Q: What is the target, and where is the site?

A: It is an OmpR/PhoB-type domain-containing protein from the Erythrobacter/Porphyrobacter group. The site is the face of a helix, together with neighbouring strands and loops.

Q: Here is the target sequence: MNAVLHPDHFSACDVTGPRFREAGDVTLDLFHRDGRVDDRWLGLHPREFALLWRLAQQPGALLTEAQLLAEAWGLPSDTICQSVAACVLRIGVKLDAVGLASLIGTHAEGGYVLVVPAPTDLSGGAGAAGAG

And here is the starting design, an 88-residue minibinder: SLEEKREFLRRAFYEMAKSPENYGFLYQYDPRLGRYVPATDEQKEREIDLVARFAQRNGISLEELAEIRAEAAGPEHAEDFRRYARAQ

How do they meet?

A: The binder's first helix lies against target Ala85, Val88 and Leu89, and its second meets target Leu89, Val93 and Asp96. A binder strand reaches target His45 and Pro46. Every structure and outcome here is computed, so treat each as a plausible estimate that no measurement has checked.

Q: Each trial starts from the best design so far, the baseline. What comes of the binder substitutions Phe8→Met and Tyr29→Ile?

A: The design ranks far worse. Binder Phe8, in the first helix, starts among target Ala85, Val88, Thr106 and Tyr112, while binder Tyr29, in a strand, has no consistent partner. Afterwards the binder cannot be placed reliably. Loss of the Phe8 ring is the likelier cause, though the two changes are not separated.

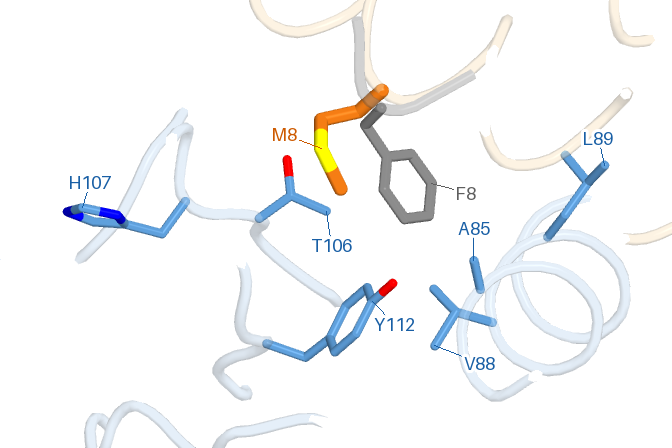
Phe8→Met near target Ala85, Val88, Thr106 and Tyr112, with the old side chain gray, the new one orange and target residues blue. Each close-up shows one of several predicted models, with close polar atoms joined by dashes; the discussion ignores those that don't recur across predictions.

Q: What about Met16→Val, Asn22→Asp, Tyr29→Phe and Phe54→Tyr together?

A: They give a poorer predicted binder. As the binder shifts, its residue 16 trades target Leu89 and Arg90 for Ala86, and its residue 54 trades target Leu89 for Gly92. Binder Asp22 leaves target Ser83 for a salt bridge with Arg90, binder Val51 gains target Leu89 and Val93, and binder Phe29 stays unengaged. The gains apparently fail to repay the losses.

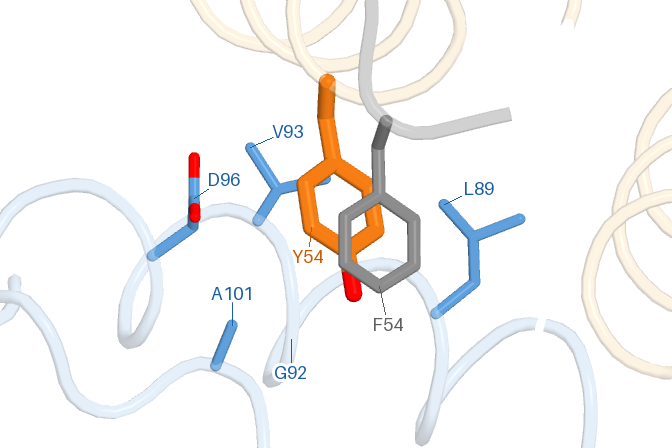
Phe54→Tyr beside target Leu89, Gly92, Val93 and Asp96.

Q: And Arg57→Glu alone?

A: It ranks worse. Arg57, in the binder's second helix, forms a salt bridge with target Asp96. Glutamate puts a negative charge beside that acid, presumably turning attraction into repulsion.

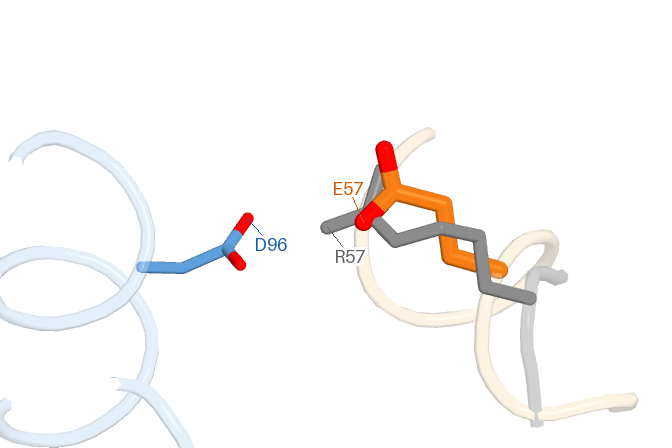
Arg57→Glu beside target Asp96.

Q: How do Glu4→Ile and Glu15→Gln fare?

A: The pair ranks worse. In the binder's first helix, Ile4 keeps the contact with target Ala108 and adds His107. Binder Gln15 removes a negative charge near target Glu65, but loses the hydrogen bond to target Ser83. That bond may matter more than the repulsion, although either substitution could be responsible.

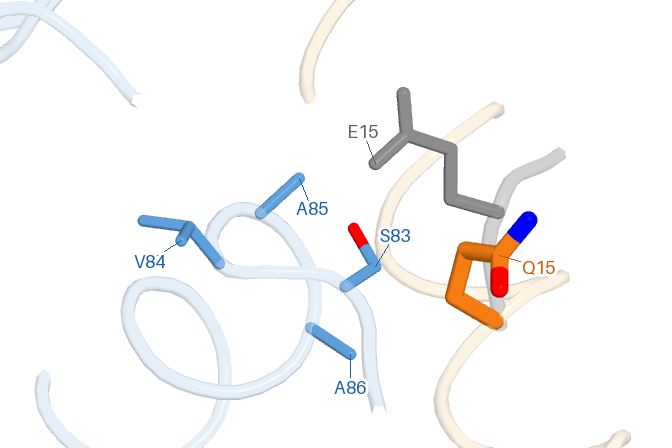
Glu15→Gln near target Ser83, Val84, Ala85 and Ala86.

Q: What does Met16→Val do by itself?

A: It makes a poorer predicted binder. Methionine extends from the binder's first helix to target Leu89 and Arg90, whereas valine meets Ala86 and Leu89. Valine is shorter and less comfortable in a helix, and either property could explain the cost.

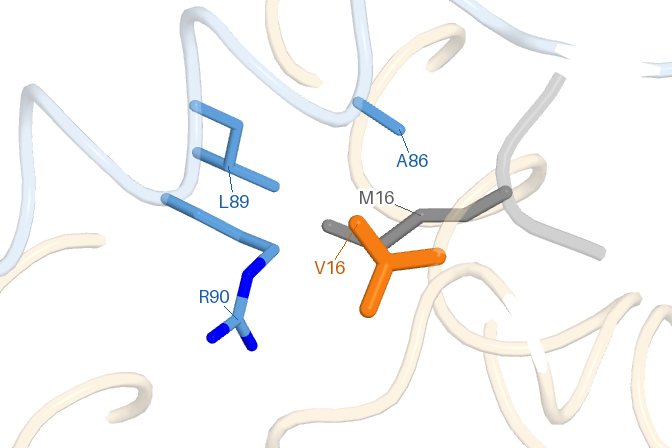
Met16→Val near target Ala86, Leu89 and Arg90.

Q: What happens with Phe8→Ile and Tyr36→His?

A: This trial ranks far worse. Binder Phe8 had filled the patch around target Val88 and Tyr112, and binder Tyr36 had rested on target His45 and Pro46. Now no dependable arrangement emerges. Smaller side chains may leave these surfaces poorly covered, but the blame cannot be divided.

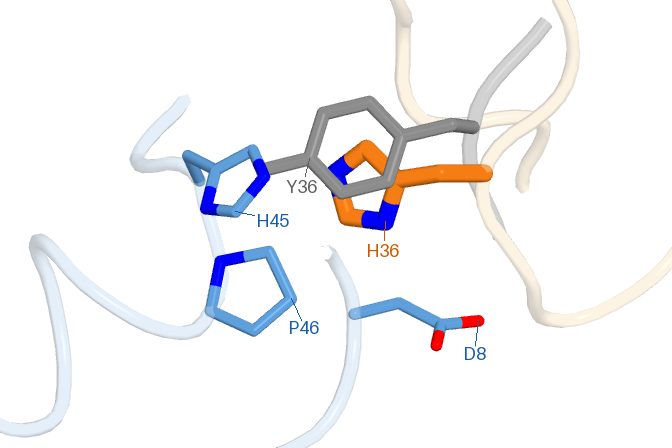
Tyr36→His near target Asp8, His45 and Pro46.

Q: And Leu9→Lys with Leu50→Thr?

A: The result is a far poorer predicted binder. Binder Leu9 and Leu50 only graze target Leu89 and Val93, respectively, yet without them the docking becomes uncertain. Such light contacts hardly explain this. Perhaps the leucines support the binder's own helices, or polar groups are unwelcome beside this nonpolar surface.

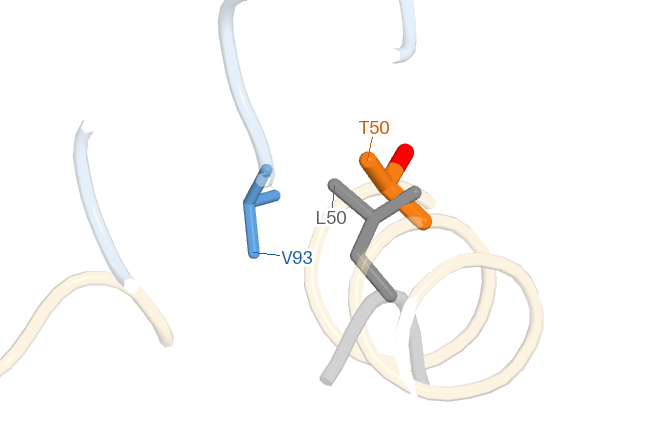
Leu50→Thr near target Val93.

Q: What about Arg11→Lys, Tyr23→Gly, Leu33→Thr and Val51→Thr?

A: The design ranks better, and all four enter the baseline. The binder shifts, and where its loop residue Tyr23 brushed target Arg90, the Gly23 backbone forms a hydrogen bond with it. Binder residues 11 and 51 still only skim target Glu65 and Val93, and binder residue 33 remains unengaged. Glycine's flexibility may help the loop settle, but its contribution is not isolated.

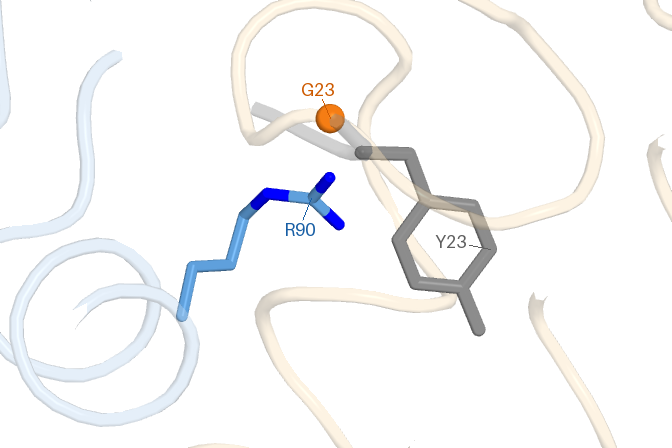
Tyr23→Gly beside target Arg90.

Q: On that baseline, how does Phe8→Tyr do?

A: It ranks far worse. Of target Ala85, Val88, Thr106 and Tyr112, the ring keeps only Ala85. The binder moves, its Asn22 losing target Ser83 and its Tyr29 losing a recently acquired contact with target His45. The added hydroxyl seems to suit this largely nonpolar pocket badly.

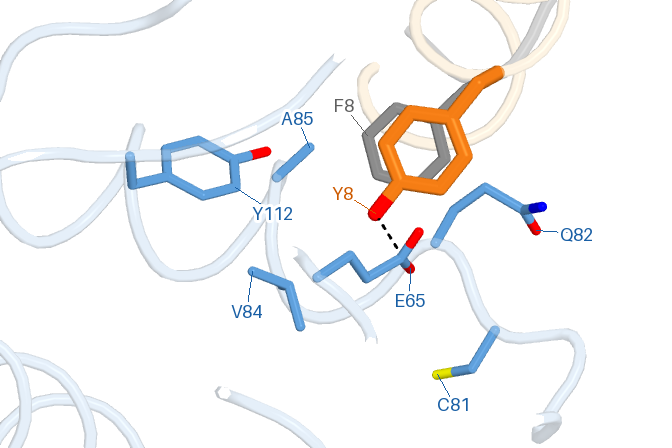
Phe8→Tyr near target Val84, Ala85 and Tyr112, with the old binder laid onto the new pose.

Q: What does Asn58→Gln give?

A: A better predicted binder, so Gln58 is carried forward. Neither amide, in the binder's second helix, touches the target consistently in this comparison, so the contacts do not explain the gain.

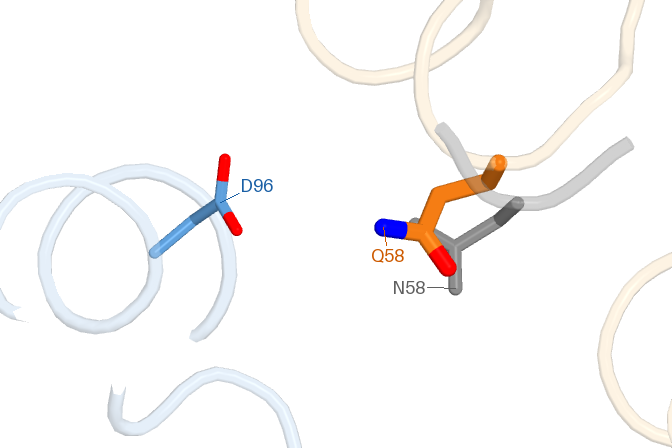
Asn58→Gln near target Asp96.

Q: How about Ser19→Asn and Asn22→Glu, both in a binder loop?

A: Together they rank worse. Binder Asn22 had hydrogen-bonded to the backbone of target Ser83 and leaned on Ala86. Glu22 instead pairs with target Arg47 in a shifted complex. Binder residue 19 moves its faint contact from target Cys81 to Arg90, and binder Phe8 loses target Val88. The new salt bridge may come at the expense of the overall fit.

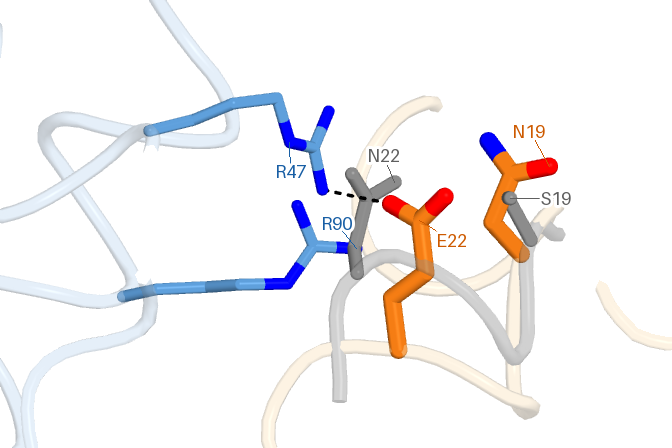
Asn22→Glu and Ser19→Asn with target Arg47 and Arg90, the old binder laid onto the new pose.

Q: And Asn22→Glu alone?

A: That also ranks worse. Binder residue 22 gives up target Ser83 and Ala86 and finds no lasting replacement, although binder Lys11 gains target Ala85 and a salt bridge with Glu65. Asparagine's amide can donate a hydrogen bond, which a carboxylate cannot, and that may be why it suits this position.

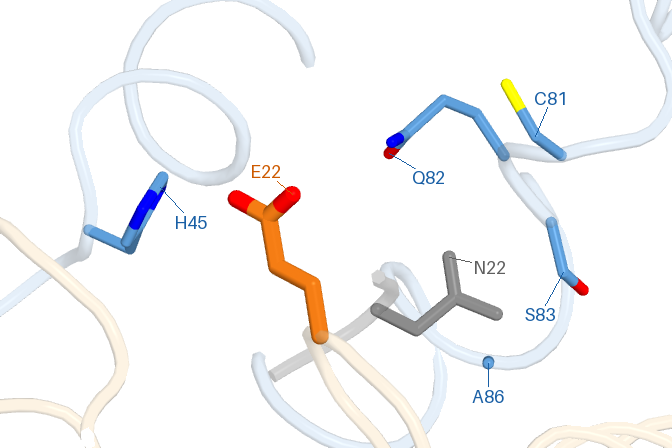
Asn22→Glu near target Gln82, Ser83 and Ala86.

Q: What if Ser19→Asn comes with Lys5→Met?

A: This pair ranks better, and both join the baseline. Neither does much directly: binder residue 5 swaps a glancing contact with target Ser102 for one with Thr106, and binder residue 19 drifts from target Cys81. But the binder resettles, bringing its Phe8 and Leu9 onto target Leu89 and its Lys11 into a salt bridge with target Glu65. These gains plausibly outweigh the hydrogen bonds that binder Glu15 and Asn22 lose with target Ser83.

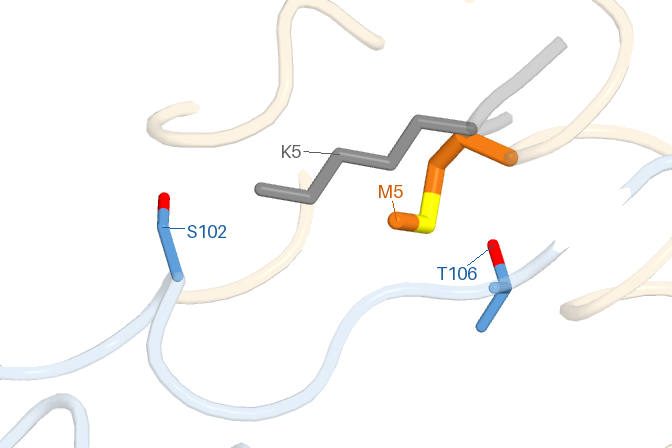
Lys5→Met near target Ser102 and Thr106.

Q: What follows from Glu4→Asp, Phe8→Tyr, Glu21→Ala and Arg53→Gln?

A: A far poorer predicted binder. Binder Tyr8 stays in the pocket this time and even hydrogen-bonds to the backbone of target Leu89. However, binder Asp4 loses target His107 and a backbone hydrogen bond with Ala108, while binder Leu9 and Glu15 lose target Leu89 and Ala85, respectively. Binder residues 21 and 53 remain marginal. Tyrosine is the natural suspect, given its earlier result alone, though the others may contribute.

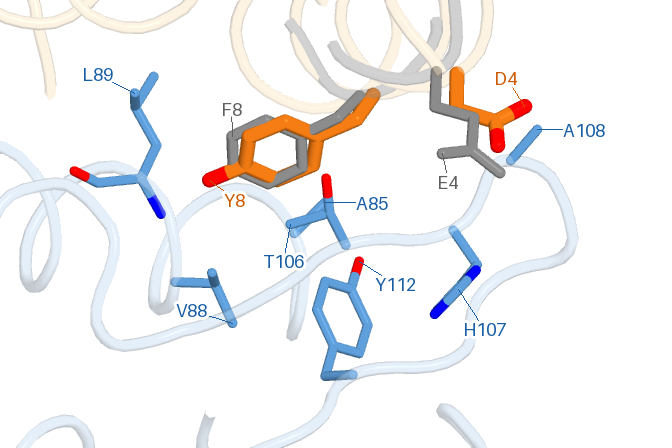
Phe8→Tyr and Glu4→Asp near target Leu89, His107, Ala108 and Tyr112.

Q: How does Phe54→Leu compare?

A: It ranks far worse. From the binder's second helix, Phe54 spans target Leu89, Gly92, Val93, Asp96 and Ala101. Leucine keeps all but Leu89, which binder Leu9 also loses. Binder Glu15 leaves target Ala85, and new hydrogen bonds to target Cys81 and Ser83 do not compensate. The ring's reach appears to help seat both helices.

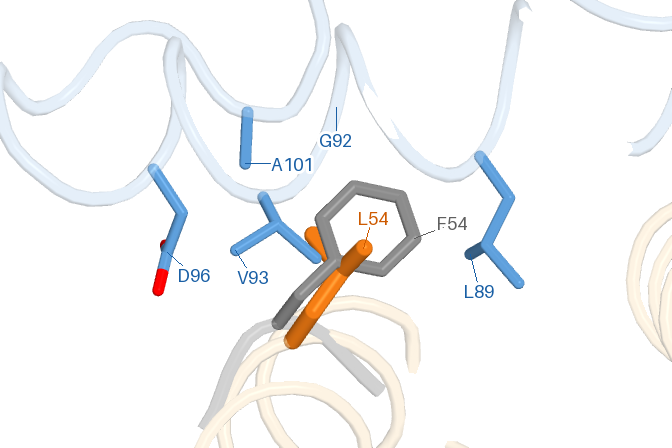
Phe54→Leu beside target Leu89, Gly92, Val93, Asp96 and Ala101.

Q: And Arg53→Lys with Gln58→Met?

A: This trial ranks far worse too. In the current baseline, binder Gln58 hydrogen-bonds to the backbone of target Ala101, which methionine merely brushes. Binder residue 53 loses its slight touch on target Asp96, and as the complex shifts, binder Glu15 loses its bonds to the backbone of target Ala85 and Ala86, regaining one to Ser83. The lost backbone bonds probably matter, though neither substitution is tested alone.

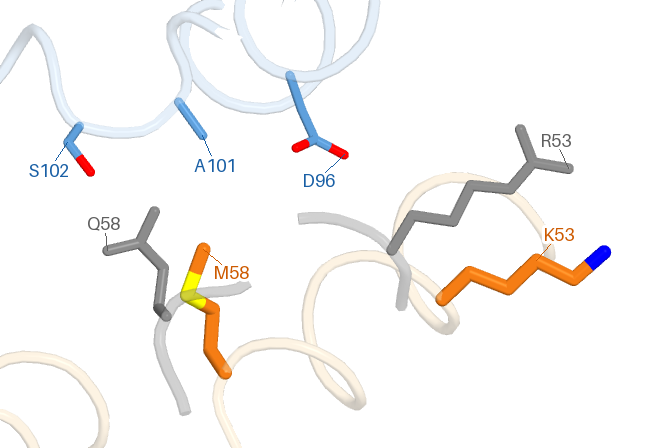
Gln58→Met and Arg53→Lys near target Asp96, Ala101 and Ser102.

Q: What about Lys11→Arg, Phe13→Ala, Glu21→Leu and Arg57→Ser?

A: The combination is a poorer predicted binder. Binder residues 11 and 57 lose their salt bridges to target Glu65 and Asp96. Target Leu89 loses binder residues 9, 13 and 16 while gaining Thr51, and binder Gln58 lets go of target Ala101. Binder residue 21 has no regular partner either way. Both charge pairing and nonpolar cover suffer, so no single cause stands out.

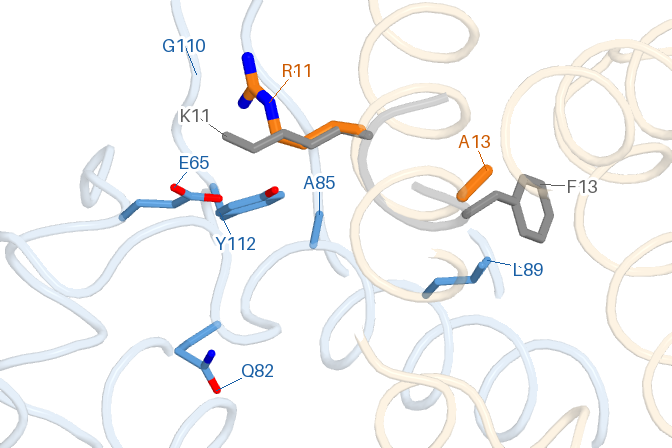
Lys11→Arg and Phe13→Ala near target Glu65, Ala85 and Leu89.

Q: What does Gly34→Tyr do?

A: It ranks about the same, and the baseline stays. Glycine, in the binder's second strand, has no stable contact, whereas tyrosine reaches target Val4 and Leu5. That end of the target chain may be too mobile for extra contact to count.

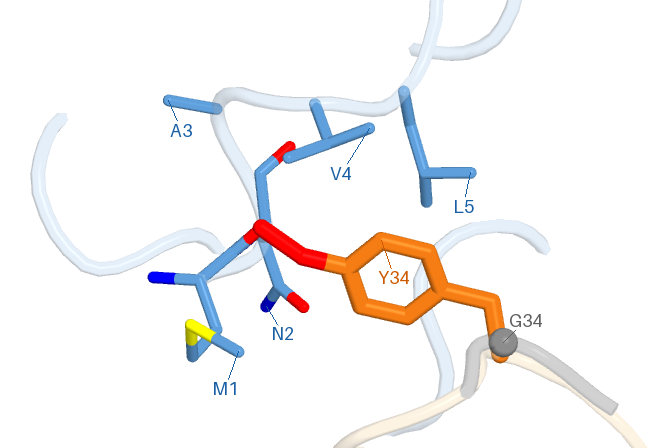
Gly34→Tyr near target Ala3, Val4 and Leu5.

Q: And Glu4→Gln with Phe54→Tyr?

A: The ranking is essentially unchanged, so neither is kept. Binder Gln4 still meets target Ala108 but loses the bond to its backbone and the contact with His107. Binder Tyr54 retains all of phenylalanine's partners, including target Leu89, and binder Tyr36 gains a hydrogen bond to target Arg90. A hydroxyl seems tolerable at binder position 54, though opposing effects could be cancelling.

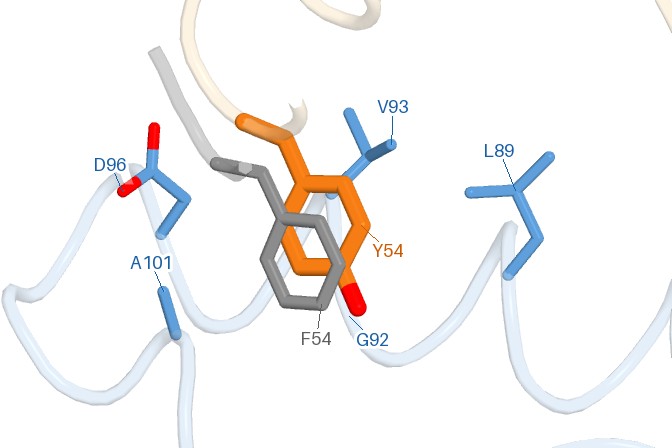
Phe54→Tyr beside target Leu89, Gly92, Val93, Asp96 and Ala101.

Q: Which design is best overall?

A: The one carrying Lys5→Met, Arg11→Lys, Ser19→Asn, Tyr23→Gly, Leu33→Thr, Val51→Thr and Asn58→Gln. It ranks far better than the start, and its interface is predicted with confidence.

Its sequence is: SLEEMREFLRKAFYEMAKNPENGGFLYQYDPRTGRYVPATDEQKEREIDLTARFAQRQGISLEELAEIRAEAAGPEHAEDFRRYARAQ

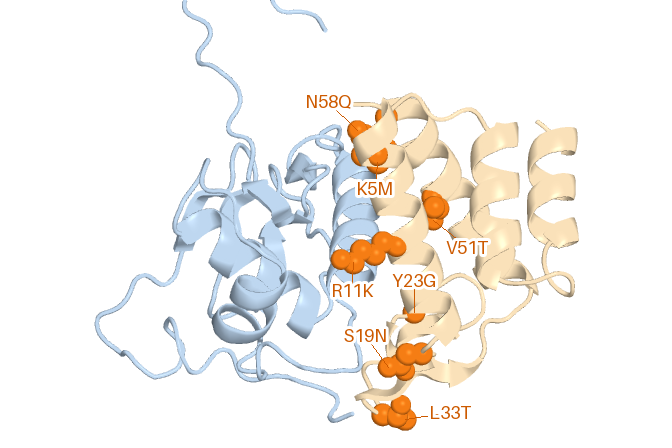
The whole final complex, with the target pale blue, the binder pale orange and the side chains that differ from the start as orange spheres.

Q: So what does this target want from a binder?

A: The predictions favor a nonpolar centre around target Leu89, covered by binder Leu9, Ala12, Phe13 and a long Met16, and flanked by aromatic rings. Binder position 8 does best with phenylalanine, set against target Val88, Thr106 and Tyr112. Binder position 54 favors phenylalanine too, with tyrosine apparently tolerated where it still reaches target Leu89.

Around that centre, they favor positive charges at binder positions 11 and 57, lysine facing target Glu65 and arginine facing target Asp96. They also favor polar side chains that bond to the target's backbone: binder Glu4 to Ala108, binder Glu15 to Val84 through Ala86, binder Asn22 to Gln82, and binder Gln58 to Ala101. Binder Tyr29 and Tyr36 cover target His45.

In the binder, the predictions argue against a hydroxyl on ring 8, smaller side chains at 16 or 54, and acids at 22 or 57. They also suggest little reward for new contacts at the edge, especially when those come with looser packing at the centre.